A tryptophan in a loop of the target, a DUF4240 domain-containing protein, marked one edge of the binding site, beside a largely helical surface rich in aromatic residues and leucines. All structures and binding effects here were model predictions, and experiments might show otherwise.

Target sequence: MPKDKSPEDIFWSFYDNHEKWSNDFVTEINHQYSILSNENKINVSIGFHRVVLNLQRQELYDLCRIFNNGYCGDDRFSYFARSMIYLGKYYCEKLIESPDLFFFLALDSGWGDYGFWIEDFGELENNDFCVMHDSPEFEFIKKSESELNKEYPLTSAFCHSKKC

Starting minibinder, 90 residues: MTSKEMQDKLWNELKEIAEKFKTADEKERPKLIPQLLKVVAKYYLVIIIVNSKLSEEKAKKEKKRLESRHREAFEDDADDEILDEIFKAR

The predicted pose of the binder on its target:
């Protein structure tokens, strides 16, 4: 008997059904979401929010601050974490496991130009089908530059504030 | 070779070079940068193409875009082989 998929895996299966490197990605994914049954919409939405919640971690906050010269407000971090979904399941898991190895995200502004910067996933994120736990206000530690350089030597080396 | 095996191989190569960088002293780290950029450019290309399910046409366009910005990280024969392996594994 096949095992029931977790909500996260239901979301990733839904996510993997189409080409994602597109200016129309959010429009396309919302179209695919809109034609799902209500049961599937609920499961995909639950999975989406669980994936996003798991990306809202101290390590990603640290990366966001390094990428943005020490600044990372709550909105910017929420967008940064949400945008990592473009990496897919495999690389989101690797990002959580080894955040400093993803320093290359700072090397290519194309992440923002090709839709990697997502502020809102539309109906997939904003719907009435699931009860969302409010994310706590982000109370991450604001590490010093010295602490960040020690913990993220690759990211710090490639994203230093002196880079143009 | 499968897509997963290819991704795991590149991931392990990145980890090896990253560990050398982390243990290197201040004089040695700059010498590792060119090698690190070469591995990272390939790894970035695999992430974009494989996980975004890009068509071969779009993958070639993206590779050319990265080459124009990071020429030192791409070598002709190695770059061509990466794309061939990605699309054979699909």
């Amino acid at each position: 008997m096949p095992k029931d998929k977790s909500p996260e895996d239901i979301f990733w299966s839904f996510y993997d059904n189409h080409e994602k490197w597109s200016n129309d990605f959010v429009t396309e994914i919302n179209h695919q979401y809109s034609i799902l049954s209500n049961e599937n919409k609920i499961n995909v939405s639950i999975g989406f929010h669980r994936v996003v919640l798991n990306l809202q971690r101290q390590e990603l906050y640290d990366l966001c601050r390094i990428f943005n010269n020490g600044y990372c407000g709550d909105d910017r971090f929420s967008y940064f974490a949400r945008s990592m979904i473009y990496l897919g399941k495999y690389y989101c898991e690797k990002l959580i496991e080894s955040p400093d190895l993803f320093f290359f995200l700072a090397l290519d502004s194309g992440w923002g130009d090709y839709g990697f910067w997502i502020e809102d996933f539309g109906e997939l994120e904003n719907n009435d089908f699931c009860v969302m736990h409010d994310s706590p206000e982000f109370e991450f530690i604001k590490k010093s530059e010295s602490e960040l350089n020690k913990e993220y030597p690759l990211t710090s080396a490639f994203c230093h504030s002196k880079k143009c | 070779m499968t897509s997963k095996e290819m991704q795991d191989k590149l991931w392990n190569e990145l980890k090896e070079i990253a560990e050398k960088f982390k243990t290197a002293d201040e004089k040695e780290r700059p010498k590792l940068i060119p090698q690190l950029l070469k591995v990272v450019a390939k790894y970035y290309l695999v992430i974009i193409i494989v996980n975004s399910k890009l068509s071969e046409e779009k993958a070639k366009k993206e590779k050319k875009r990265l080459e124009s910005r990071h020429r030192e990280a791409f070598e002709d024969d190695a770059d061509d082989e990466i794309l061939d392996e990605i699309f054979k594994a699909r």

That tryptophan, W21, lay against binder I48, S52, L54 and E62. The binder's first two helices covered the hydrophobic surface, while its third reached target D108.

The first mutant combined Q to L at position 7 with H to L at position 70. Q7, in helix 1, had hydrogen-bonded to target Y91, and H70, in a loop, to the backbone of target L107. The predicted effect on affinity was severely detrimental. No reliable pose emerged, perhaps because leucine side chains could supply neither bond.

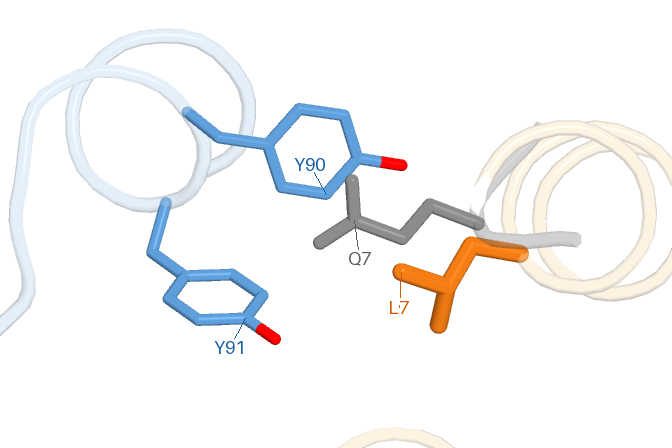
Q to L at position 7, with the old side chain gray, the new orange, and target Y90 and Y91 blue. The close-ups each come from a single predicted structure, whose polar contacts are dashed; the text counts only contacts that most of the models share.

A to M at position 18 came with L to H at position 66. A18 had grazed target L101 and L154, and L66, in helix 3, target D108. This mutant was predicted to bind far less strongly than the baseline. It could not be placed with confidence, and such light contacts did not explain why.

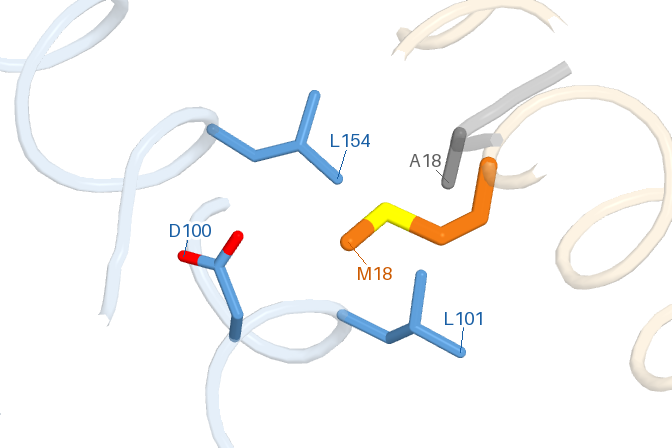
A to M at position 18, near target D100, L101 and L154.

N to D at position 51 was paired with L to K at position 66. N51, in helix 2, had rested on target L87 and Y91, hydrogen-bonding to the L87 backbone. With both applied, binding was expected to be greatly reduced. The pose became uncertain. Aspartate's inability to donate a hydrogen bond may have mattered, though neither substitution was tested alone.

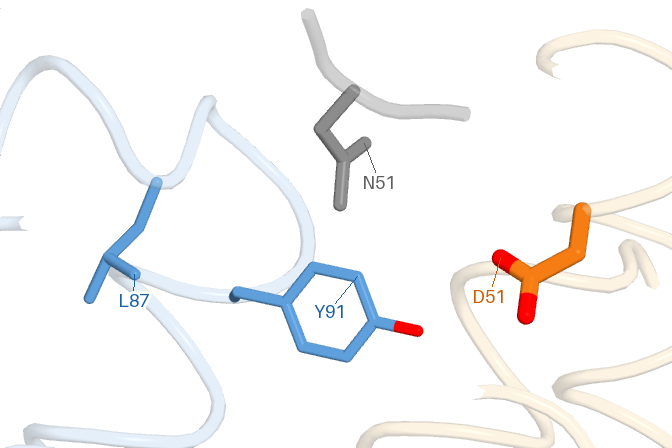
N to D at position 51, overlaid on the earlier pose beside target L87 and Y91.

L to A at position 54 shortened a loop residue that had leaned on target E19 and W21. The modelled association was stronger than in the baseline, and the substitution was kept. Alanine only brushed W21, and the binder shifted: W11 gained a hydrogen bond to target E97 and L14 met target L101, while Q7 and D8 lost their bonds to target Y91 and Y90. Removing bulk probably let the helices settle differently.

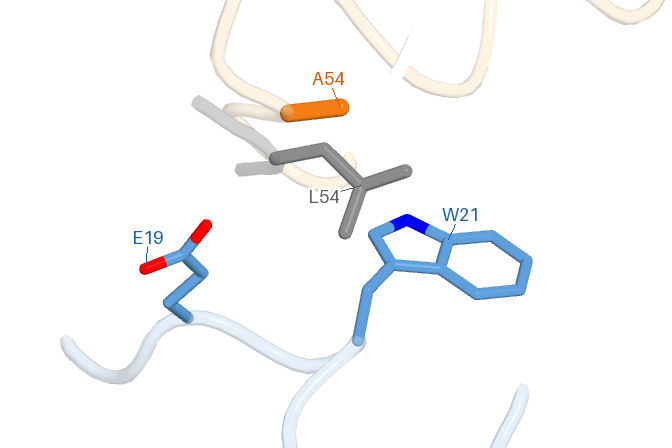
L to A at position 54, beside target E19 and W21.

V to N at position 40 altered a helix 2 residue now seated on target L105. The computed effect on affinity was detrimental. Asparagine touched target F104 and L105 and hydrogen-bonded to D108 and the F104 backbone, but those bonds presumably did not repay the cost of burying an amide.

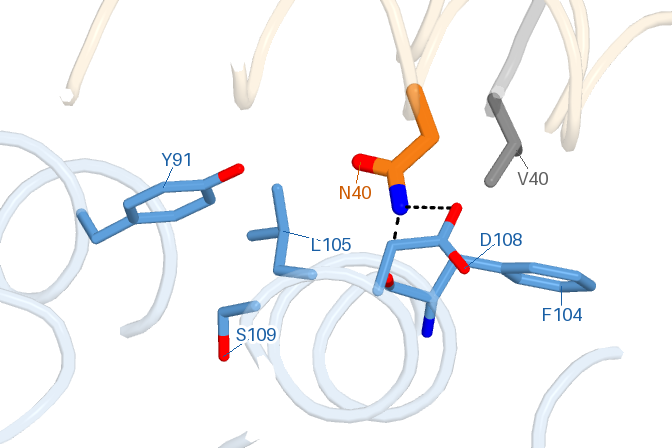
V to N at position 40, among target F104, L105 and D108.

A to K at position 18 accompanied Y to L at position 43. A18 had contacted target L101, while Y43 had lain against target L105 and hydrogen-bonded to Y90. The mutant was predicted to bind much less strongly than the baseline. No dependable pose was found; either a charge beside leucine or the missing tyrosine ring could have been responsible.

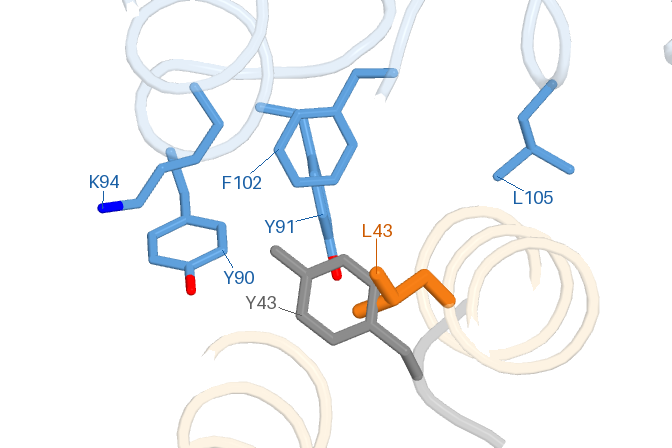
Y to L at position 43, with target Y90, F102 and L105.

Q to R at position 7 and K to N at position 22 replaced helix 1 residues touching target Y90 and P153, respectively. With these applied, predicted binding fell sharply. Arginine hydrogen-bonded to Y90, but asparagine scarcely reached P153, a loss that may have outweighed the new bond.

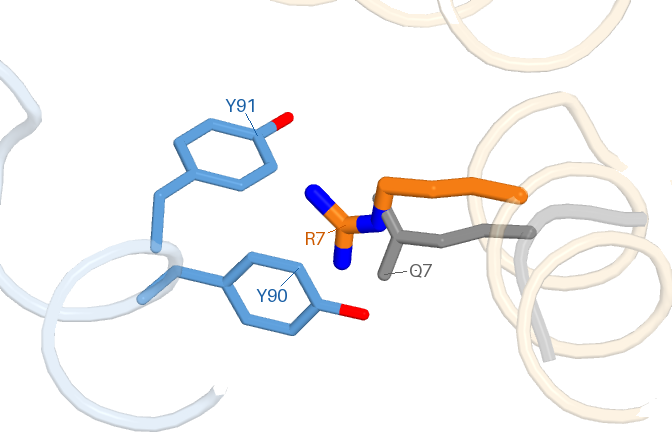
Q to R at position 7, beside target Y90 and Y91.

W to D at position 11 exchanged an indole that had spanned target K94, E97, S98, L101 and F102. The modelled association was weaker than in the baseline. Aspartate made only a salt bridge to K94, apparently a poor trade for broad aromatic packing.

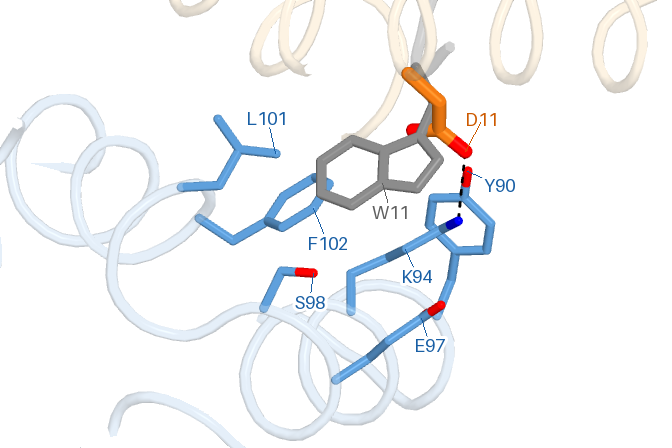
W to D at position 11, facing target K94, E97, L101 and F102.

I to L at position 48 was combined with N to D at position 51. I48 had touched target W21, and N51 target Y90 and Y91. The expected effect on affinity was strongly detrimental. No trustworthy pose remained. Both mutants carrying D51 had now fared badly, casting suspicion on that charge without isolating it.

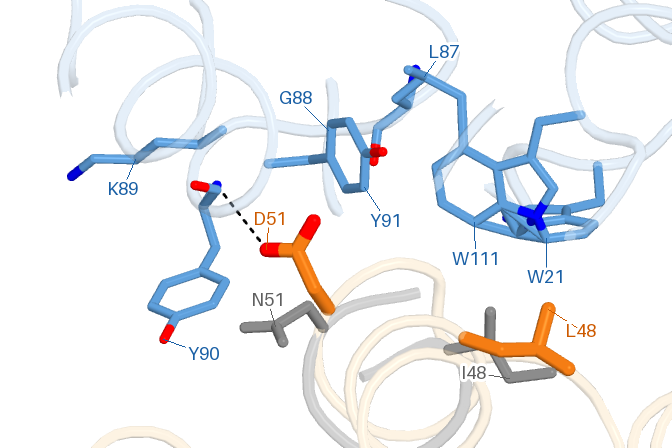
I to L at position 48 and N to D at position 51, near target W21, Y90 and Y91.

K to Y at position 53 changed a loop residue in faint contact with target N17. This mutant was computed to bind far less strongly than the baseline. Tyrosine skimmed target K20 and S22, and the binder moved, separating its W11 and K15 from target E97. The ring may have been hard to accommodate in the earlier pose.

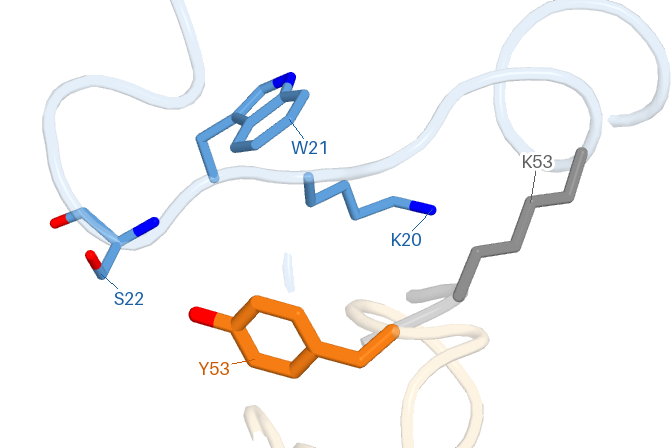
K to Y at position 53, with the old binder overlaid on the new pose near target K20, W21 and S22.

A to K at position 54 came with R to M at position 65. A54 had brushed target W21, and R65, in helix 3, had hydrogen-bonded to the backbone of target S109. With both applied, predicted binding was greatly reduced. The pose shifted, lysine hardly met target E19, and methionine found no lasting partner. Renewed loop bulk or the lost bond could each have contributed.

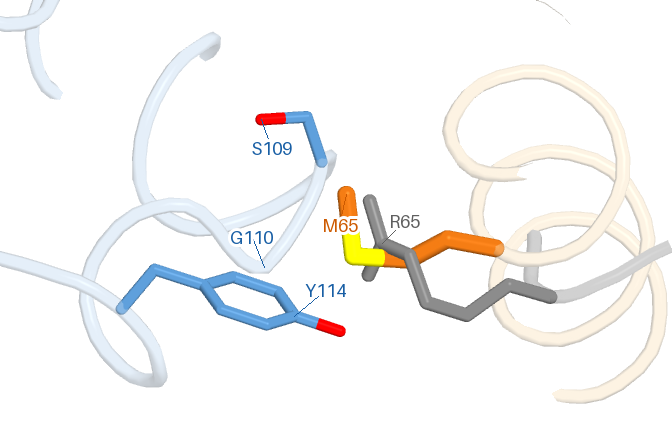
R to M at position 65, near target S109, G110 and Y114.

K to A at position 22 trimmed the side chain lying against target P153. The modelled association was much weaker than in the baseline. Alanine only grazed target L154, and the binder shifted, losing contacts from W11 to target E97 and from L14 to target L101. Lysine's long aliphatic stem had probably steadied helix 1 against the proline.

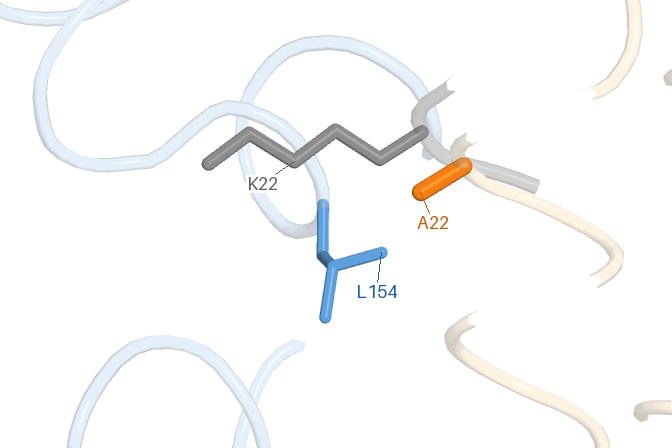
K to A at position 22, with the old binder overlaid on the new pose beside target L154.

L to H at position 37 replaced a helix 2 residue resting on target F104. The predicted effect on affinity was beneficial, and this became the baseline. Histidine hydrogen-bonded to target D108, while binder V40 picked up target F104 and D108, and Y43 reached target F102. These gains seemingly outweighed the loss of helix 1's polar bonds to target E97.

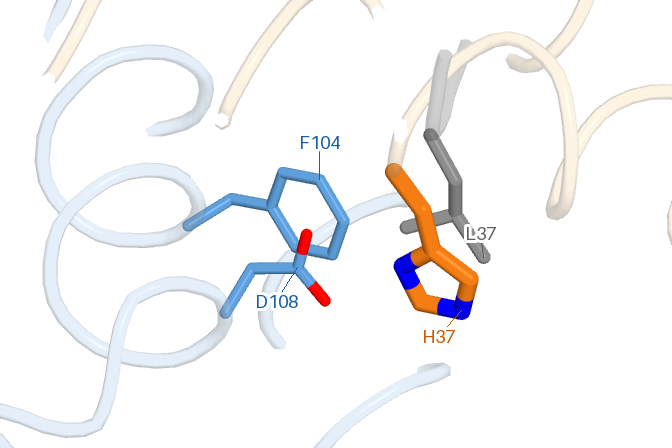
L to H at position 37, beside target F104 and D108.

S to H at position 52 enlarged a residue at the end of helix 2 that had lightly touched target H18 through W21, and L87. The mutant was predicted to bind less strongly than the baseline. Histidine met target K20 and bonded to the Y86 backbone, but binder Y43 lost target Y90 and F102, suggesting that fitting the ring disturbed the central packing.

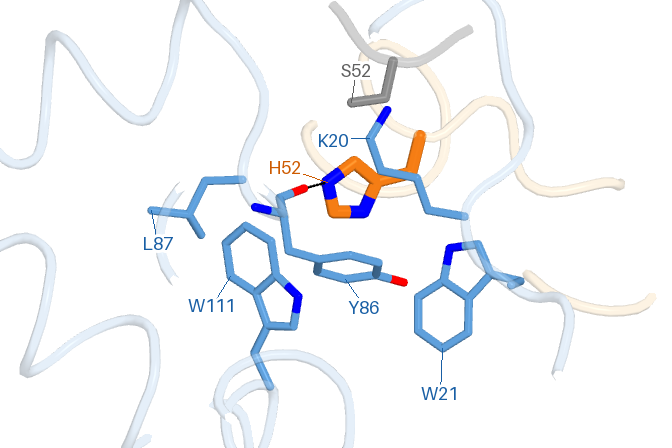
S to H at position 52, among target K20, W21, Y86 and L87.

K to H at position 15, where lysine had just reached target L101, was paired with S to N at position 52. With both applied, binding was expected to be enhanced, and both were kept. H15 settled against L101, while N52 touched target K20 and hydrogen-bonded to the L87 backbone. Asparagine may have fitted where the larger histidine had not, though either substitution could have supplied the gain.

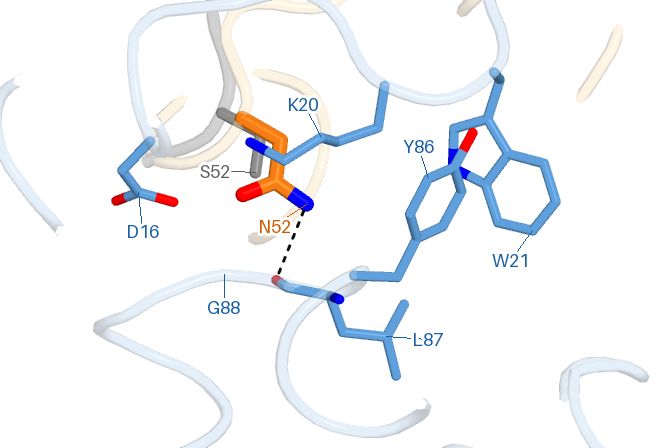
S to N at position 52, near target K20, Y86 and L87.

L to W at position 14 enlarged a helix 1 contact with target L101. The modelled association was weaker than in the baseline. Tryptophan additionally reached target F102 and L105, but binder A18 lost target L154, possibly because the indole crowded the helix.

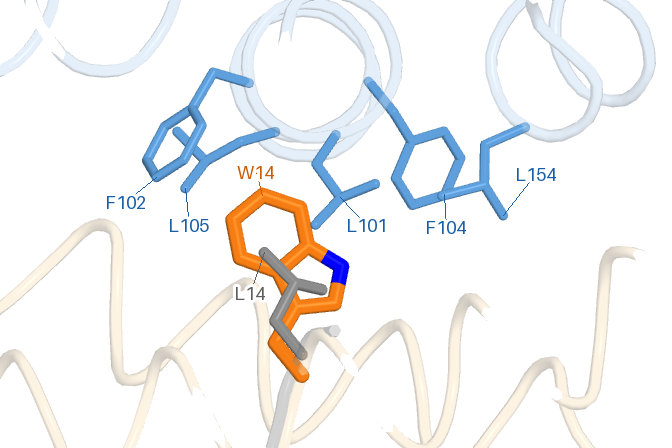
L to W at position 14, facing target L101, F102, L105 and L154.

The best design therefore carried K to H at position 15, L to H at 37, S to N at 52 and L to A at 54. It had a confidently modelled interface and was predicted to bind far better than the start.

Final sequence: MTSKEMQDKLWNELHEIAEKFKTADEKERPKLIPQLHKVVAKYYLVIIIVNNKASEEKAKKEKKRLESRHREAFEDDADDEILDEIFKAR

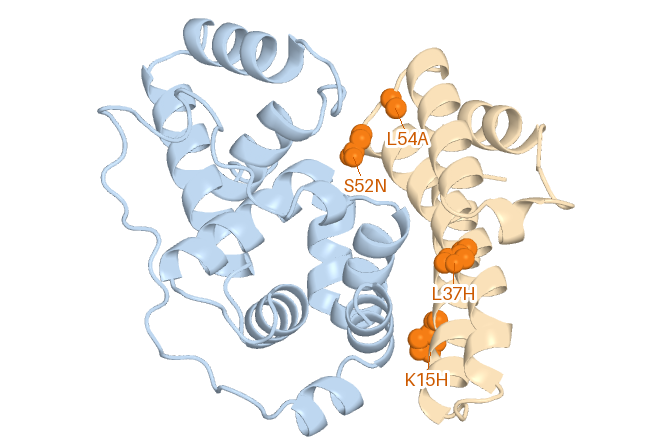
The final complex, with the target pale blue, the binder pale orange and the substituted side chains as orange spheres.

Overall, the predictions favored a hydrophobic center: binder W11 on target F102, L14 on L101, V40 on F104 and L105, and Y43 and I47 against Y90 and L105. Around it they favored a long side chain at binder position 22 for target P153, a small one at 54, and polar partners, with H37 bonding to target D108 and R65, R69 and H70 to the target backbone from L107 to S109. Binder H15 and N52 were favored as a pair. The predictions argued against aspartate at 11, asparagine at 40, bulky rings at 14, 52 and 53 and, less certainly, aspartate at 51. Extra contacts tended not to help when they came at the expense of existing packing.